# Shaping a minibinder against a metal-transporting ATPase

The binder covered a compact surface of the lead, cadmium, zinc and mercury transporting ATPase, whose sequence here may represent a single domain. On one side lay a cysteine-bearing loop and the helix that follows it, and on the other lay the end of a second helix and its adjoining loop.

Target sequence: MNITQETIRIEGMSCGHCVMTVKKAIESLEGVKEANVSLEDKKAVVEYDEKKVKLEDIRAAVKEAGYEPV

The starting design was a helical minibinder of 94 residues: SRRLERFVRRFARRVLRRERRRAIRLVEEEGISVDEVALQISEQIVERLRRRLGDRVNSRIRRIINQLLHEFIEQIEAILRRRRRRGGHNNNNQ

Structure prediction before any mutation:
């Protein structure tokens, strides 16, 4: 199991609902262990198994949820 | 398309209107955050739209829904602030 940690900057988050939406979208991917989303910092710090999921899939999940990964 | 987006806005606003009183009750009586209630309603809207529209519920449609939920949250919070100032009395946002 290869857990890695990456930070994704996210535009378009303006409230707690946004944070929860992004967190749920990222954590729904198989292989993601945890997503810590910060409204103030406009970022998500994601821990995931790089053998199961790639950063590009995580970024796509954010975009599909209606927010812009930078 | 513009027609699809108009339909989505009308649908989402109808759901939000119907859920407004319940949302206020959940926040005041059960201590559920406005953001958590908004998330639940957002998921209901997305689920119902996907049953009708399938893959047409794309990232652009999700952005529209997210914006409407942000507006809803602000409305609910404004109502709650007024109720706290007036001892909880509220009549049509007056």
């Amino acid at each position: 199991m290869n857990i890695t940690q990456e930070t994704i900057r996210i535009e378009g988050m303006s409230c707690g609902h946004c944070v929860m939406t992004v967190k749920k979208a990222i954590e729904s991917l198989e292989g993601v262990k945890e997503a810590n989303v910060s409204l103030e910092d406009k970022k998500a710090v994601v821990e995931y198994d790089e053998k199961k999921v790639k950063l590009e899939d995580i970024r796509a999940a954010v975009k599909e949820a209606g927010y812009e990964p930078v | 398309s513009r027609r699809l987006e108009r339909f989505v806005r009308r649908f989402a606003r109808r759901v939000l209107r119907r859920e407004r009183r319940r949302a206020i009750r959940l926040v005041e009586e059960e201590g559920i955050s406005v953001d958590e209630v908004a998330l639940q309603i957002s998921e209901q809207i997305v689920e119902r739209l996907r049953r009708r529209l399938g893959d047409r519920v794309n990232s652009r449609i999700r952005r529209i829904i997210n914006q409407l939920l942000h507006e809803f949250i602000e409305q609910i919070e404004a109502i709650l602030r007024r109720r706290r100032r007036r001892g909880g009395h509220n009549n049509n946002n007056q």

Every structure and outcome here came from a model's prediction, and none from an experiment.

At the start, the binder's helix 2 lay along target G16, H17, M20 and K24, while its helix 3 ran past target K63, A65 and Y67 toward H17. Each new design was built on the best one so far, the incumbent, and compared with it.

## The central face and its rim

So here was the deal with A38I+L39K+S59W+N66D: it was predicted to bind the target far worse. In the incumbent, binder A38 and L39 rested against target H17, with L39 also reaching M20, and binder S59 met target K63. Binder N66 hydrogen-bonded to target Y67 and the backbone of A65.

The variant could not be placed reliably, so its contacts were unknown. Aspartate lacks asparagine's side-chain hydrogen-bond donor, and lysine put a charge where leucine had offered a nonpolar surface. Either could have hurt, but no mutation was isolated. The starting design stayed.

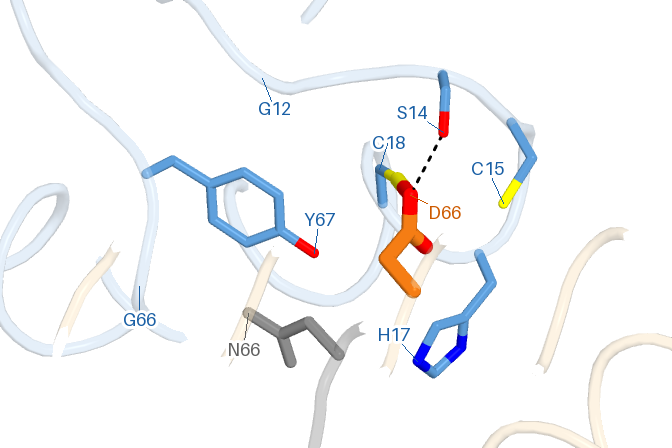
Binder N66D near target H17, G66 and Y67, with the old side chain in gray, the new one in orange and target residues in blue. Dashes in these pictures mark polar contacts in a single prediction; only those that persist from model to model count as bonds in the text.

I'd call E36Y+L39Q+S42T+E43Q a heavy loser for predicted binding. Binder E36 and L39 had both leaned on target M20, binder S42 had grazed target H17, and binder E43 had formed a salt bridge with target K24. No dependable arrangement emerged for the variant. The glutamines made position 39 more polar and removed the charge at 43, both plausible costs, and the set was discarded.

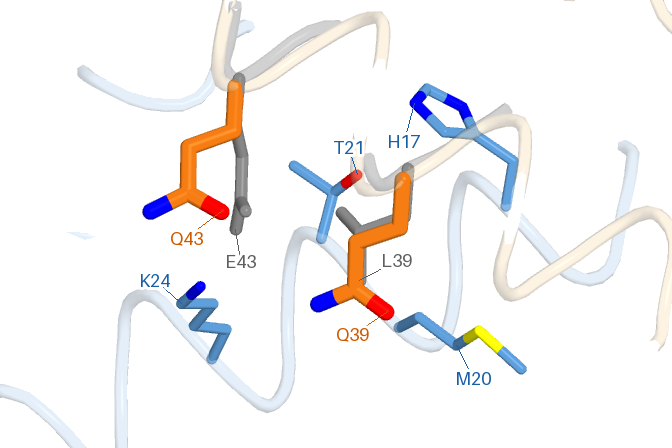
Binder L39Q+E43Q, overlaid on the earlier design's pose, beside target H17, M20, T21 and K24.

The modelled grip of E36D+E43Y+R62Y+I73Y on the target loosened sharply. The original binder residues had touched target M20, K24, A65 and H17, respectively, and the variant had no convincing bound position. Three tyrosine rings may have crowded the interface, and the one at 43 could not form the salt bridge. Their separate effects remained unknown, and the incumbent held.

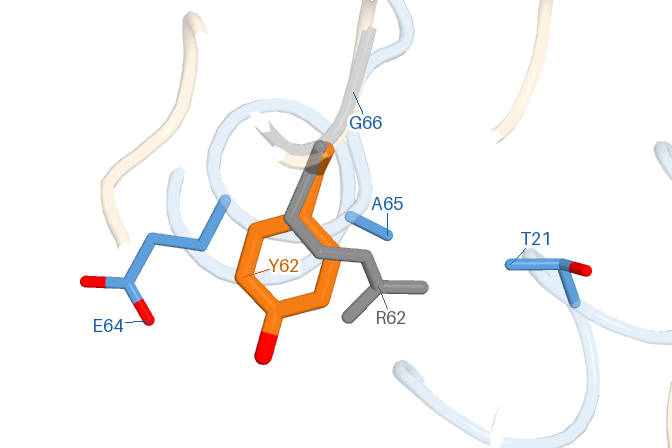
Binder R62Y, superimposed on the earlier design's pose, near target T21, E64, A65 and G66.

In our computational screen, R63Y was predicted to weaken binding. Binder R63, on helix 3, had only brushed target G66 and E68, and the tyrosine brushed G66 alone. Elsewhere, binder H70 settled against target S14, while binder E43 lost its packing against target K24. Arginine may have supplied a useful attraction to the acidic E68, although the more distant shifts could also have mattered. R63 was retained.

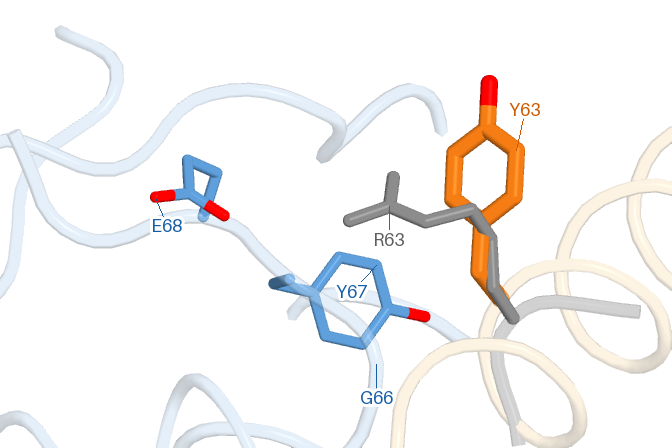
Binder R63Y alongside target G66, Y67 and E68.

The deal with E36I+A38E+S42T+S59N was that its predicted binding was much poorer. Binder E36 had contacted target M20, and binder S59 target K63. Binder A38 had sat against target H17, which S42 touched lightly. With no trustworthy model of the new complex, one can only suspect that a long, charged glutamate fitted badly in alanine's space. None of these mutations went forward.

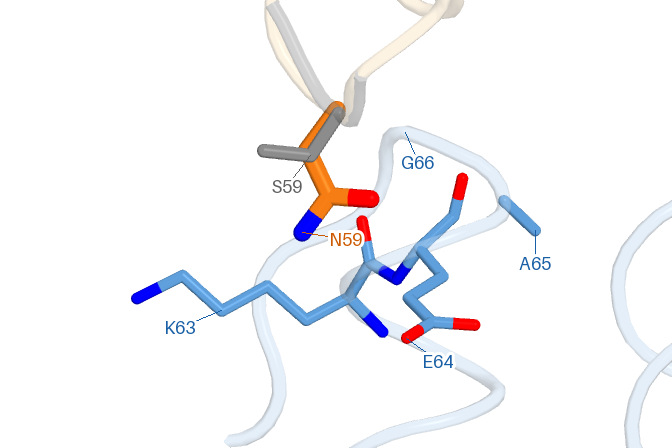
Binder S59N, placed on the earlier design's pose, near target K63, E64, A65 and G66.

I'd call R62M a winner for predicted binding. On the binder's helix 3, arginine had lain against target A65, and methionine did the same, so the contacts alone did not explain the gain. One reasonable inference is that a flexible, uncharged side chain suited the small nonpolar alanine, covering it without the cost of drawing a charge away from water. The R62M design became the incumbent.

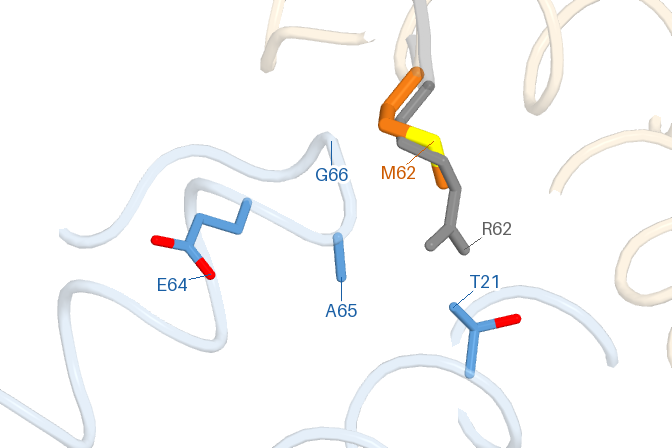
Binder R62M with target T21, E64, A65 and G66.

## The cysteine loop and its adjoining helix

With H70T, the computed grip on the target loosened. Binder H70, further along helix 3, had skimmed target S14 and C15. Threonine skimmed these and target C18, but engaged none of them firmly. So small a change in contacts offered no clear reason for the loss, and histidine stayed.

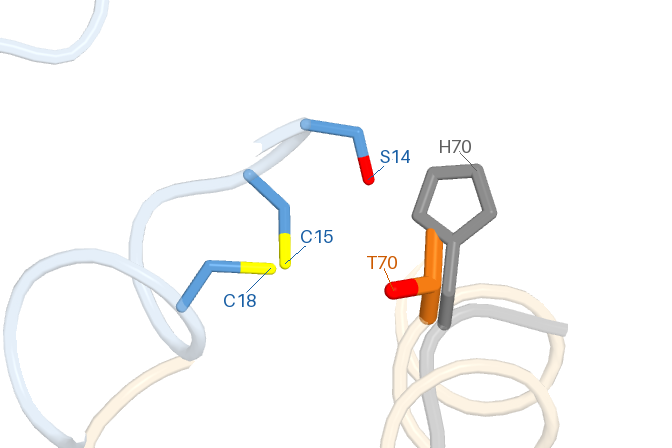
Binder H70T facing target S14, C15 and C18.

Our screen predicted that D35S would weaken binding. Binder D35, on helix 2, had nestled against target G16, H17 and M20 and hydrogen-bonded to the H17 backbone. Serine preserved that bond but gave up the packing against H17. The first turn of a helix exposes backbone NH groups and tends to favor a nearby negative charge, so aspartate may have suited this spot better than a shorter, neutral residue. The mutation was dropped.

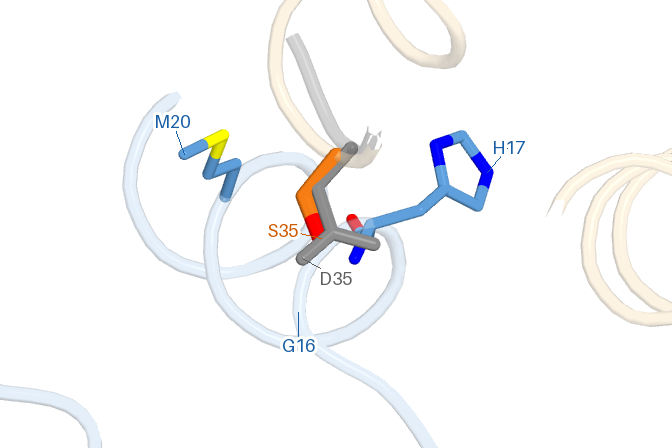
Binder D35S next to target G16, H17 and M20.

Here was the deal with A38L+S42L+R50H+N66I: it was expected to bind far worse. Binder A38 and, more faintly, S42 had met target H17, while binder R50 had just reached target E64. The variant's placement was too uncertain to read contacts from. Isoleucine could not reproduce the side-chain hydrogen bonds of binder N66, and the leucines may have left too little room for the target's histidine. The incumbent still carried only R62M.

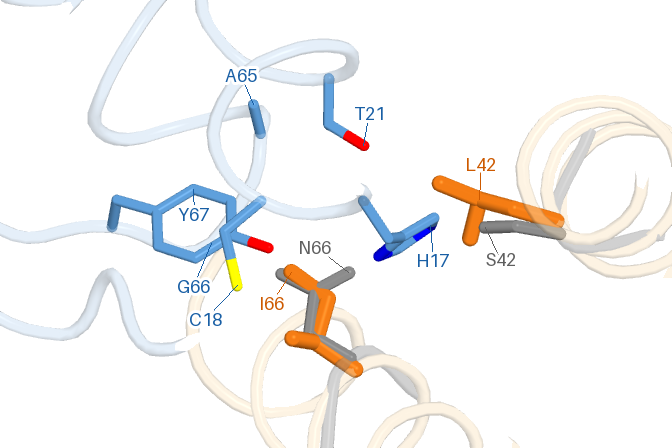
Binder N66I+S42L, overlaid on the earlier design's pose, among target H17, C18, T21, A65 and Y67.

I'd count L39F as a winner for modelled binding. Leucine, on the binder's helix 2, had covered target H17 and M20. Phenylalanine kept both and extended to T21 and K24, suggesting that its broad ring spanned this face of the target helix more fully.

Other contacts adjusted as well. Binder N66 gained packing against target H17, and binder I73 against target C15. Binder D35 lost its hydrogen bond to the target H17 backbone and its packing against H17 and M20, which shows that a net gain can include local losses. L39F joined R62M in the incumbent.

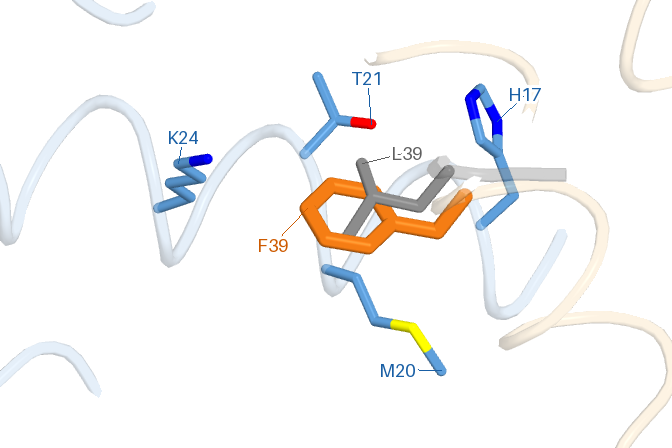
Binder L39F against target H17, M20, T21 and K24.

When H70T was tried on this new incumbent, the predicted grip loosened again. This time threonine formed a hydrogen bond to target S14, where histidine had made only glancing contact with S14 and C15. The contacts did not account for the decline, though an exposed hydrogen bond often adds little because it replaces bonds to water. The mutation was not kept.

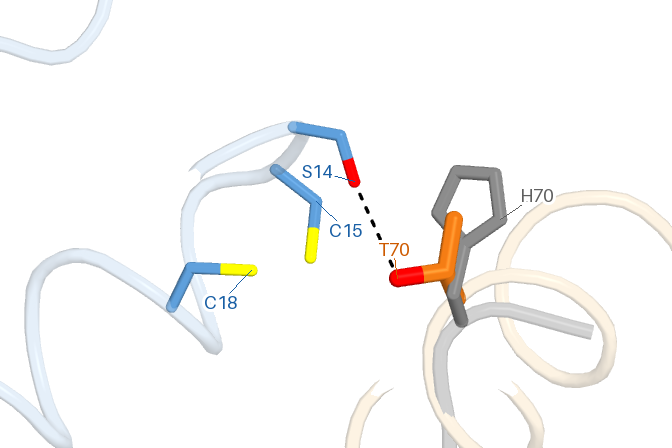
Binder H70T close to target S14, C15 and C18.

## The periphery and the face of helix 3

In the computational screen, I76V was predicted to leave binding essentially unchanged. Neither isoleucine nor the slightly smaller valine made lasting contact with the target from this position on the binder's helix 3. That was consistent with a conservative change outside the interface, and the incumbent kept I76.

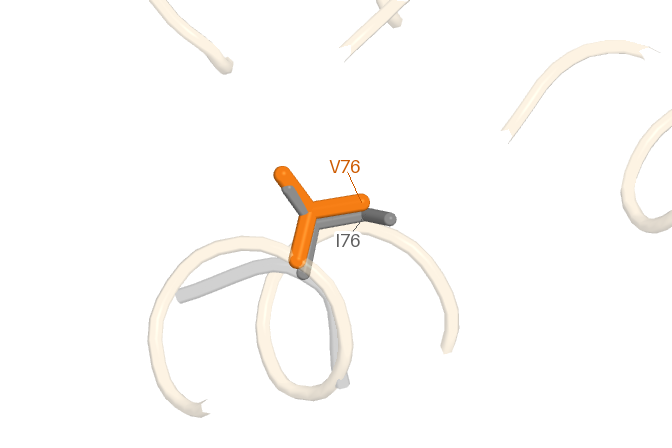
Binder I76V, with no target residue near enough to be drawn.

The story with S59A was that it was modelled to bind about as well as the incumbent. Binder S59 had rested on target K63, whereas alanine only grazed target K63, E64 and G66. The serine hydroxyl therefore seemed to contribute little at this edge. The incumbent remained as it was.

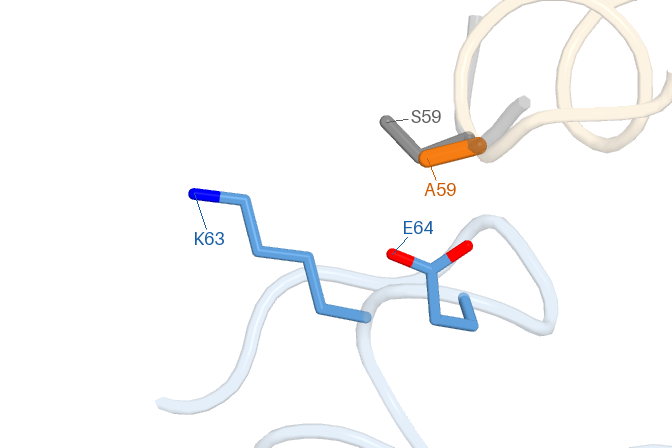
Binder S59A beside target K63 and E64.

I'd call L69T+H70T+I73V+E77R a winner for computed binding. Binder T69 maintained leucine's contact with target H17. Binder T70 now pressed against target C15 and hydrogen-bonded to H17, including through a backbone bond, where histidine had merely skimmed the loop. Binder V73 gave up isoleucine's packing against C15 and only brushed H17, and position 77 had no persistent contact before or after. Meanwhile, binder D35 gained hydrogen bonds to the backbone of target G16 and H17, and binder N66 lost its packing against H17.

H70T alone had twice lowered predicted binding, so its surroundings appeared to matter. Smaller neighbors at 69 and 73 may have let threonine approach the target more closely, but no variant separated their contributions. All four mutations entered the incumbent together.

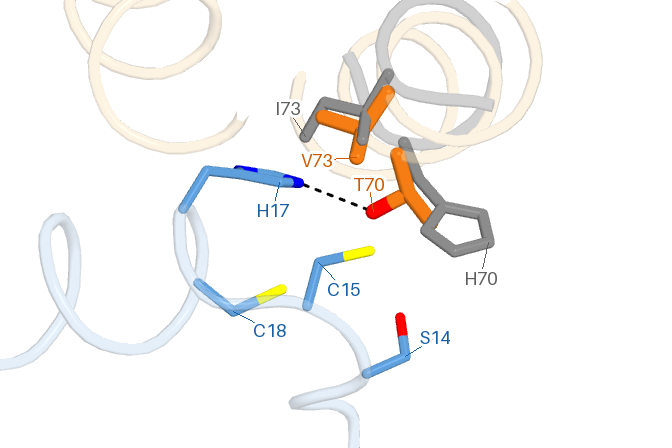
Binder H70T+I73V with target S14, C15, H17 and C18.

The predicted grip of the A12T variant neither tightened nor loosened appreciably. Position 12 lay on the binder's helix 1, where neither alanine nor threonine engaged the target steadily. The helix presumably accommodated the larger side chain without disturbing the binding face. A12 stayed.

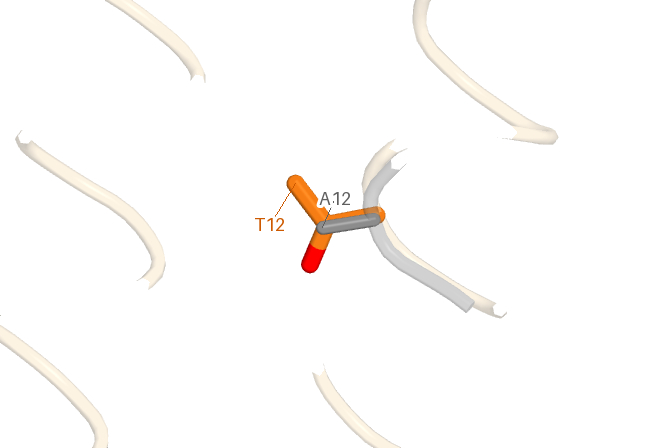
Binder A12T, with no target residue within drawing range.

Our screen predicted that E36I+M62Y+R63T+T70L would weaken binding greatly. In the incumbent, binder E36, M62 and R63 lay against target M20, A65 and G66, respectively, and binder T70 engaged target C15 and H17. No reliable complex was obtained for the variant. Leucine lacked threonine's hydroxyl, tyrosine added bulk at 62, and position 63 lost its charge, any of which might have contributed. The design was set aside.

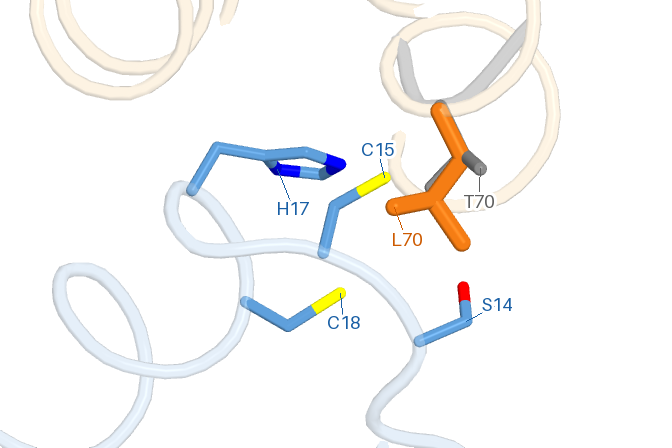
Binder T70L, superimposed on the earlier design's pose, near target S14, C15, H17 and C18.

## The interface as a whole

The best design carried L39F+R62M+L69T+H70T+I73V+E77R. It was predicted to bind far better than the starting design, and its interface was modelled with confidence.

Final sequence: SRRLERFVRRFARRVLRRERRRAIRLVEEEGISVDEVAFQISEQIVERLRRRLGDRVNSRIMRIINQLTTEFVEQIRAILRRRRRRGGHNNNNQ

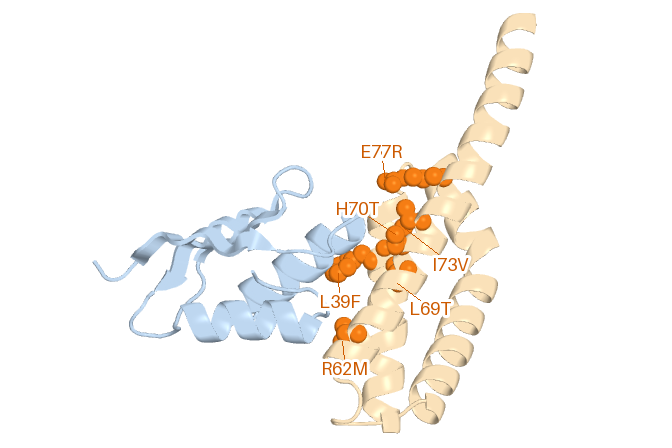
The whole final complex, with the target in pale blue, the binder in pale orange and the side chains that differ from the start as orange spheres.

The predictions favored a binder that surrounded target H17 with both nonpolar packing and hydrogen bonds. On helix 2, that meant an aromatic F39 spanning target H17, M20, T21 and K24, and aspartate over serine at 35, facing the backbone of target G16 and H17. On helix 3, they favored uncharged methionine at 62 against target A65, and arginine over tyrosine at 63. The compact T69, T70 and V73 near target C15 and H17 were favored as a group that also included R77.

The best design also kept binder E36 against target M20, the salt bridge from binder E43 to target K24, and the hydrogen bonds from binder N66 to target A65 and Y67. These positions changed only in combinations, so their individual worth remained uncertain. Modest changes at binder 12, 59 and 76 made little difference.

The predictions disfavored H70T on its own. They weighed most heavily against combinations that enlarged binder 38 or 42 beside target H17, made 39 polar, or removed the charge or hydrogen-bonding groups at 43, 66 or 70.